# Side-chain swaps in a nanobody against a MerR-type protein

The target is an HTH MerR-type domain-containing protein from Bacillales. The modelled site is mostly helical, with some loops, and mixes hydrophobic and charged side chains.

Target sequence: MSNNKKYSIGEFSAKTGTSIRTLHYYDEIGLLKAEKQLSSGHRQYNDQDVLTLQKIVSFKFLGYSLEQIGKMMKESSFNSNLNDTLQKQKKAFEQKKEQIETTLNAINRTIELIADEGEVDSPVLMSLINSMQIEKDQRLWVEQHISKDVADQLFNKPKEELVALDKEFIQLSKEVKRLMGKSVQDPEVQELVDKHMKATFEFVGEEAIYAIQDLEDLEKERLENMFSSPYTKEEEEWLNQAMEYYMIQNGMYTPKVD

Starting nanobody: QVQLVETGGGLVQPGGSLRLSCAASGFTISSFRMGWARQVPGKGLEWVSYIRRNGKIYYQSSVKGRFTISRDNAKSTVYLQMNSLKPEDTAVYYCARSFIILDLRGGLTEITYWGQGTQVTVSS

This is the structural model for those sequences.
Amino acid sequence: MSNNKKYSIGEFSAKTGTSIRTLHYYDEIGLLKAEKQLSSGHRQYNDQDVLTLQKIVSFKFLGYSLEQIGKMMKESSFNSNLNDTLQKQKKAFEQKKEQIETTLNAINRTIELIADEGEVDSPVLMSLINSMQIEKDQRLWVEQHISKDVADQLFNKPKEELVALDKEFIQLSKEVKRLMGKSVQDPEVQELVDKHMKATFEFVGEEAIYAIQDLEDLEKERLENMFSSPYTKEEEEWLNQAMEYYMIQNGMYTPKVD
Amino acid sequence: QVQLVETGGGLVQPGGSLRLSCAASGFTISSFRMGWARQVPGKGLEWVSYIRRNGKIYYQSSVKGRFTISRDNAKSTVYLQMNSLKPEDTAVYYCARSFIILDLRGGLTEITYWGQGTQVTVSS
Repeated sequence: MSNNKKYSIGEFSAKTGTSIRTLHYYDEIGLLKAEKQLSSGHRQYNDQDVLTLQKIVSFKFLGYSLEQIGKMMKESSFNSNLNDTLQKQKKAFEQKKEQIETTLNAINRTIELIADEGEVDSPVLMSLINSMQIEKDQRLWVEQHISKDVADQLFNKPKEELVALDKEFIQLSKEVKRLMGKSVQDPEVQELVDKHMKATFEFVGEEAIYAIQDLEDLEKERLENMFSSPYTKEEEEWLNQAMEYYMIQNGMYTPKVD
Repeated sequence: QVQLVETGGGLVQPGGSLRLSCAASGFTISSFRMGWARQVPGKGLEWVSYIRRNGKIYYQSSVKGRFTISRDNAKSTVYLQMNSLKPEDTAVYYCARSFIILDLRGGLTEITYWGQGTQVTVSS
């Protein structure tokens, strides 16, 4: 009966809580067009425009862009598509939340490491941050190519254990840099390797070690490429030689030279 | 304790055949990469052939078609059948158990256990 009430832009702004500047912009881009009053040329709005603006405001709150809102409001099957649209938006925000949580967790772990360990070499710290960043991709790869059980064993460790592993990695890397250039037979070098090997076996566990043996060369290359080494090429070669000597001395090689 | 004991080496004429055996103990051979490496005089150690846990086999190009690796999991034994032997095949042959670990820095490290070796001499 009184559906044809008209509002000035000022009245409409007050009624809806939307600024006059915003209403001008919506008119300019065609998202909510105003009629022009014949006598004055001023913008006029009606009760249907109130409903349209309420939709715009509601979808902005839900995180849609103005372009997306315009497309959604032009669809002839709006009600039947709304649930699908909202489920996609929910999934998009769940992914953003996961990314924020991952980033925040990495920041917190890094702050704790700096507080606890003091001076940490920049390449070592970047290697740890990279590992935190790619942990989800590493977990998915292990689930797909090895098993869910192995992935759970490797990636569902308590926070305290993860922090201890990060600290051990930092200490081992400091020792690599300090001992670099010494004979691989040096007792200090061999002690470093012993600590490294023992920590690795305890962390990885037998099931994961055996499963890695079945990987094809391309799969091994992909696994290696997920990691960023904090060491120079020279340091890596030296460490590999030290590890080889360790394995020989501990009965993992049988020295057979004629 | 891990042990690898090679047998079946000896002296053979060119074109002859030998079968090497590797008796393994202290572990399950089907859980590891098992194979044969050789020390050729004047060269370093080189892989000759190996069989992976999943059964996939590698042969060095110089022995492909002449050598055959196999395993008997029930007997914990790995074999190398060597046919059409050449003087260039003269070496000490080692049975080897190899596996790869993921180290704390995220790299891959190969660990290899070798046996005592058995001499193969191919002489005209």

Every structure and every shift in binding here comes from computation, not measurement. Residues are numbered sequentially along each chain, not by an antibody scheme. Each variant makes swaps in the incumbent, the best nanobody so far.

## Phe32 to Tyr, Lys56 to Ile, Phe99 to Val

The starting nanobody cannot be placed reliably on the target, so its contacts are unknown. What comes of adding a hydroxyl in CDR1, removing a charge in CDR2 and losing a ring in CDR3?

Result: The variant ranks worse. Its placement is also uncertain, so no contacts explain why.

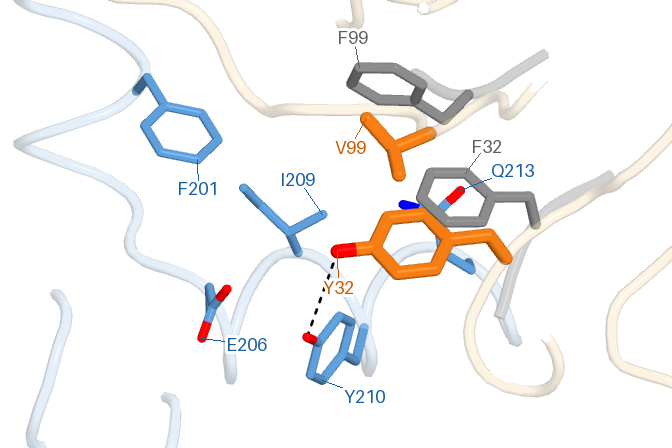
Phe99 to Val and Phe32 to Tyr, with old side chains gray, new ones orange and target residues, including Phe201 and Tyr210, blue. These views use one predicted model apiece and draw its polar contacts as dashes; a bond that most other predictions lack is treated as absent in the text.

## Phe32 to Tyr, Phe99 to Val

What if both phenylalanines change while the binder keeps Lys56?

Result: Predicted binding is reduced again, still without a dependable pose. The loss does not require the lysine swap, but either remaining swap could cause it.

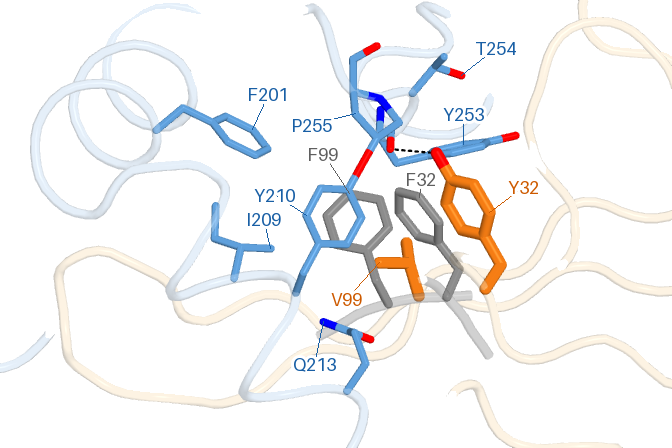
Phe99 to Val and Phe32 to Tyr, with target Ile209, Tyr210 and Tyr253.

## Arg53 to Trp

How does a broad aromatic ring compare with this positive charge in CDR2?

Result: The swap is predicted to be harmful, for reasons the unsettled pose cannot reveal.

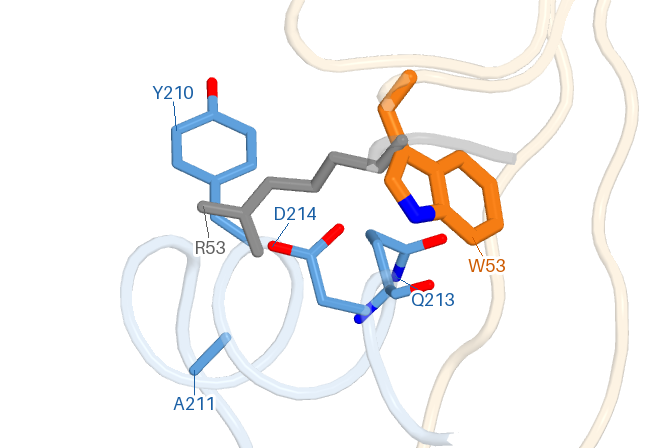
Arg53 to Trp, with target Tyr210, Gln213 and Asp214.

## Phe99 to Ser, Leu102 to Glu

What happens when two hydrophobic CDR3 residues become polar, one of them acidic?

Result: Predicted affinity decreases. Losing nonpolar surface may be the cost, though no reliable structure supports this.

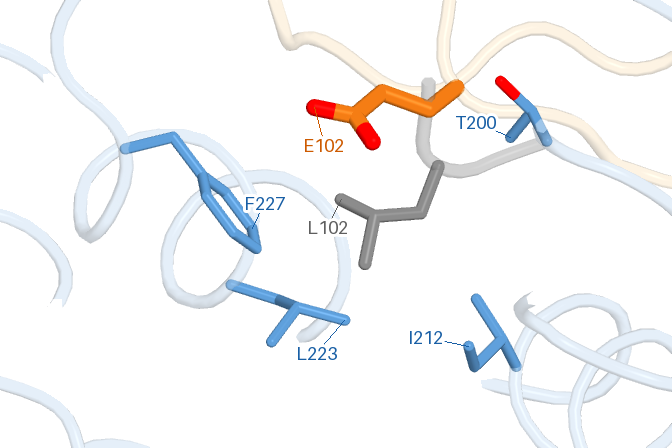
Leu102 to Glu, with target Ile212, Leu223 and Phe227.

## Arg53 to Gln, Phe99 to Ser

How do neutral, polar side chains fare at these two positions?

Result: This is expected to be a weaker binder. With its placement unclear, neither swap can be singled out.

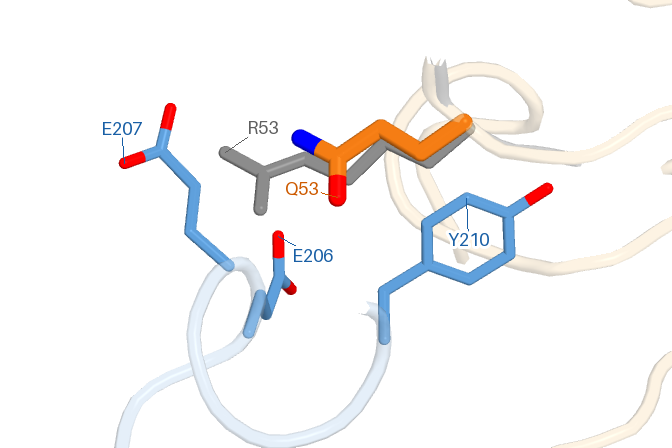
Arg53 to Gln, with the old binder laid onto the new pose beside target Glu206, Glu207 and Tyr210.

## Phe99 to Leu, Glu110 to Val

What if binder position 99 stays hydrophobic and CDR3 sheds an acid?

Result: The pair ranks worse and yields no trustworthy contacts. The starting design remains the incumbent.

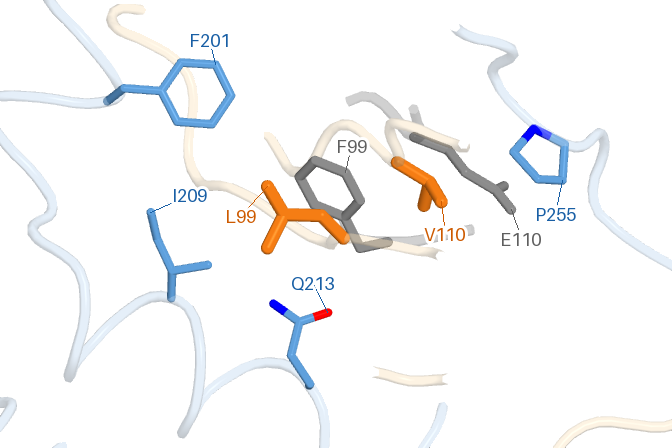
Phe99 to Leu and Glu110 to Val, with target Phe201, Ile209 and Gln213.

## Ser31 to Ile

What does a branched hydrocarbon do in place of this small, polar CDR1 residue?

Result: Predicted binding is improved, and the variant becomes the incumbent. It has a defined pose, in which Ile31 grazes target Met252. Hydrophobic contact may help, but so light a touch is an incomplete explanation.

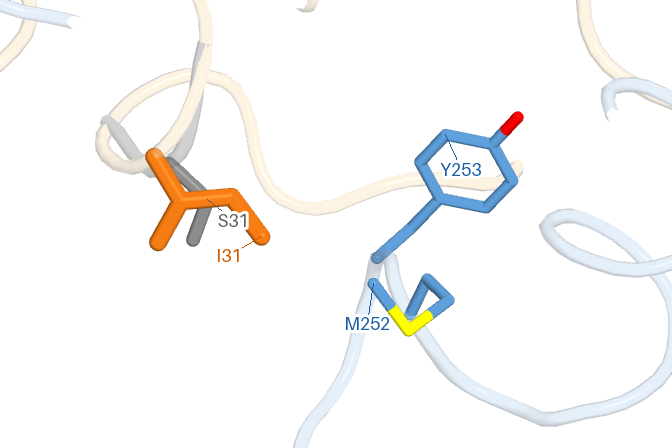
Ser31 to Ile, with the old binder laid onto the new pose beside target Met252 and Tyr253.

## Arg53 to Leu, Leu102 to Pro

Binder Arg53 lies against target Tyr210, hydrogen-bonds to its backbone and forms a salt bridge with target Asp214. Binder Leu102 touches target Val204. What follows from removing the charge and stiffening CDR3?

Result: The variant ranks better, and both swaps carry forward. In a shifted pose, Leu53 rests on target Tyr210 and Gln213 and makes a backbone hydrogen bond with Asp214. Pro102 meets target Thr200, Phe201 and Val204. Broader packing may outweigh the lost salt bridges, including one between binder Arg33 and target Asp217, but this variant cannot divide the credit.

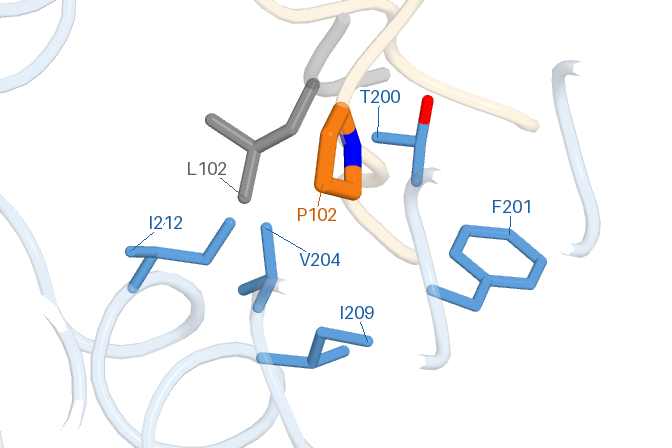
Leu102 to Pro, with target Thr200, Phe201 and Val204.

## Pro102 to Leu

Binder Pro102 sits against target Thr200, Phe201 and Val204. What does leucine do here with Leu53 retained?

Result: Predicted affinity decreases sharply, so proline stays. Leu102 reaches only target Val204, and binder Asp103 and Leu104 lose contact with target Met243 and Met197, respectively. In this background, proline probably holds the loop in a better-fitting shape.

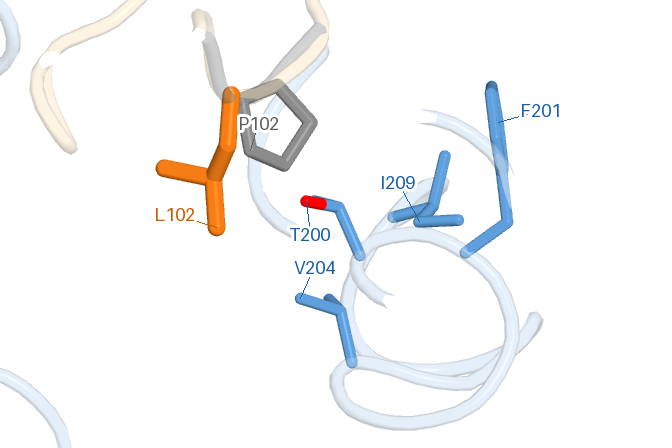
Pro102 to Leu, with target Thr200, Phe201 and Val204.

## Ile100 to Trp, Pro102 to Leu, Gly106 to Ser

In CDR3, Ile100 touches target Ile212 and Lys220 and has a backbone hydrogen bond with Gln213. Pro102 covers the patch just described, and Gly106 brushes target Phe227. How does leucine fare alongside two enlarged residues?

Result: Together the swaps are predicted to be helpful, giving a new incumbent. The pose shifts, with Trp100 keeping the backbone bond and lying against target Gln213 and Lys220. Leu102 now meets target Ile212 and Phe227, and Ser106 meets target Phe169. Binder Arg33 regains its salt bridge, and framework Val2 engages target Ile248. Since leucine alone was harmful, its companions probably help the loop settle differently.

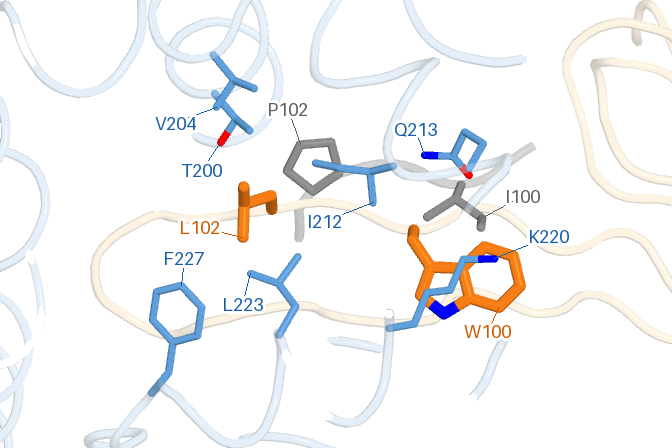
Pro102 to Leu and Ile100 to Trp, with target Ile212, Gln213, Lys220 and Phe227.

## Arg105 to Glu

CDR3's Arg105 forms a salt bridge with target Asp166, makes a backbone hydrogen bond with Ser127 and lies along Leu128, Leu165 and Phe169. It also sits near the target's positive Arg109. What does reversing its charge do?

Result: The variant ranks far worse and loses its reliable pose. Glutamate probably repels target Asp166 and is too short to reproduce arginine's packing.

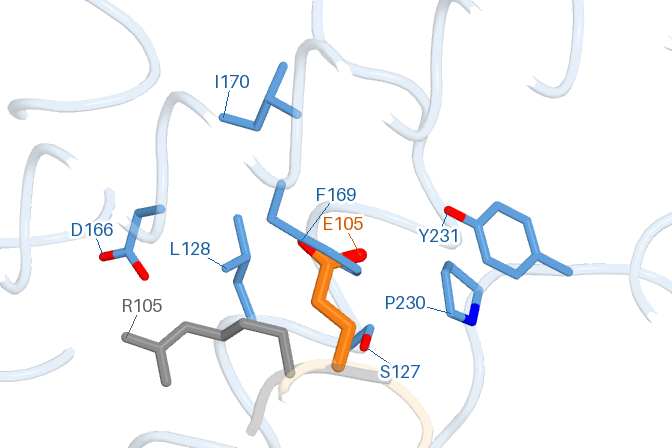
Arg105 to Glu, laid onto the earlier design's pose, with target Leu128, Asp166 and Phe169.

## Trp100 to Met, Ile101 to Val, Leu102 to Phe

Binder Trp100 contacts target Gln213 and Lys220, Ile101 contacts target Met197, and Leu102 contacts target Ile212 and Phe227. How do other hydrophobic shapes compare?

Result: Predicted binding is greatly reduced. Yet those contacts persist, and Phe102 adds target Val204 and Leu223. Binder Val2 loses its backbone hydrogen bond to target Ile248, but the contacts do not clearly explain so large a drop.

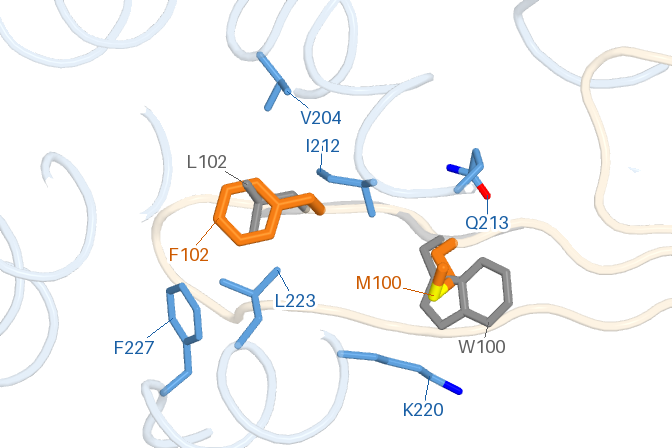
Leu102 to Phe and Trp100 to Met, with target Val204, Ile212, Lys220 and Leu223.

## Phe32 to Val, Arg105 to Thr

Binder Phe32 leans on target Met247 and Met252, while Arg105 engages target Asp166 and nearby hydrophobic residues. What if both become small and branched?

Result: A much weaker binder is expected, with no dependable placement. Shorter side chains plausibly fall short of both patches, though the effects cannot be separated.

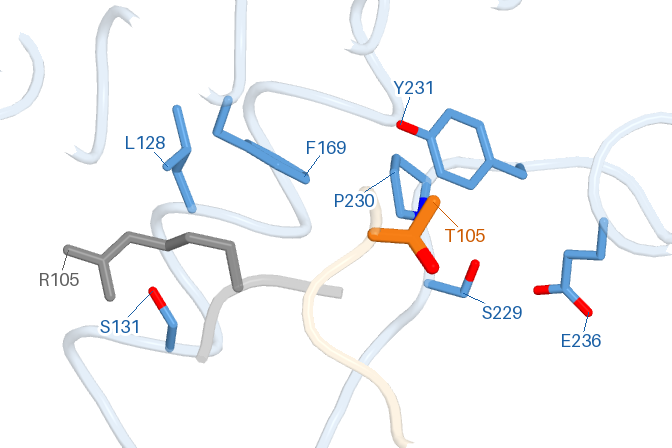
Arg105 to Thr, laid onto the earlier design's pose, with target Leu128, Ser131 and Phe169.

## Gly107 to Ile

Gly107 in CDR3 only skims target Phe227. What does a hydrophobic side chain do beside that ring?

Result: The swap is predicted to be very harmful, and the pose becomes uncertain. The loop may need glycine's flexibility, or there may be no room for isoleucine.

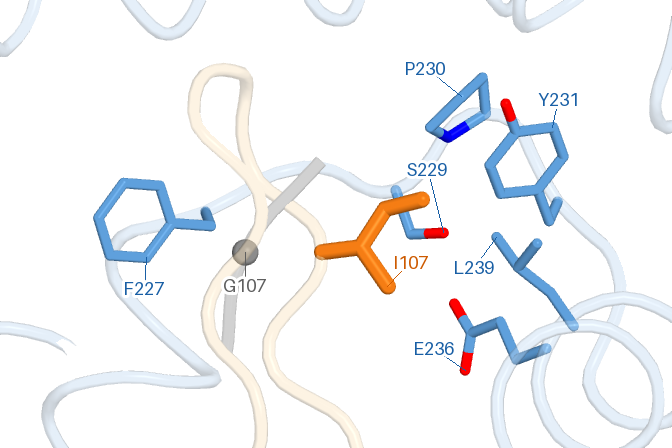
Gly107 to Ile, with target Phe227, Pro230 and Tyr231.

## What this target wants

The best design is the incumbent carrying Ser31 to Ile, Arg53 to Leu, Ile100 to Trp and Gly106 to Ser. It ranks far better than the start and has a confidently modelled interface.

Final sequence: QVQLVETGGGLVQPGGSLRLSCAASGFTISIFRMGWARQVPGKGLEWVSYIRLNGKIYYQSSVKGRFTISRDNAKSTVYLQMNSLKPEDTAVYYCARSFWILDLRSGLTEITYWGQGTQVTVSS

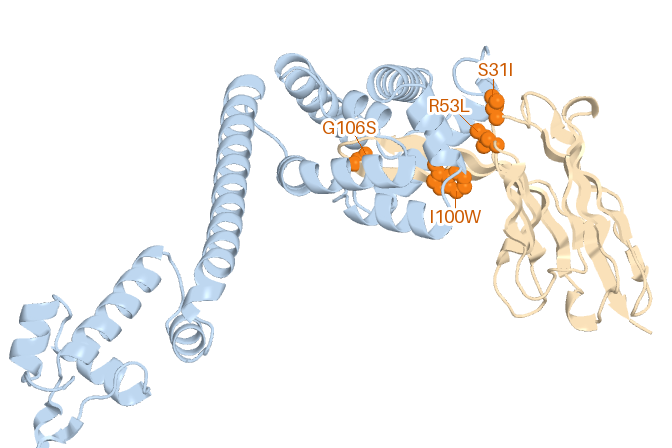
The final complex, with the target pale blue, the binder pale orange and side chains that differ from the start as orange spheres.

The predictions favor an interface carried largely by the binder's CDR3. They prefer Arg105, whose long, positive side chain serves both target Asp166 and its hydrophobic neighbors, and a compact Gly107. Bulky Trp100, aliphatic Leu102 and small, polar Ser106 are favored as a set; without those partners, proline ranks above leucine at 102.

Binder Ile31, Phe32 and Phe99 supply nonpolar surface around target Met247 and Met252. Binder Leu53 covers target Tyr210, while binder Arg33 and Arg52 pair with target Asp217 and Glu216.

The predictions argue against an acid at binder position 105, bulk at 107, and treating hydrophobic residues at 100 to 102 as interchangeable. They also lean toward keeping Phe32 and Phe99, although neither is ever swapped alone.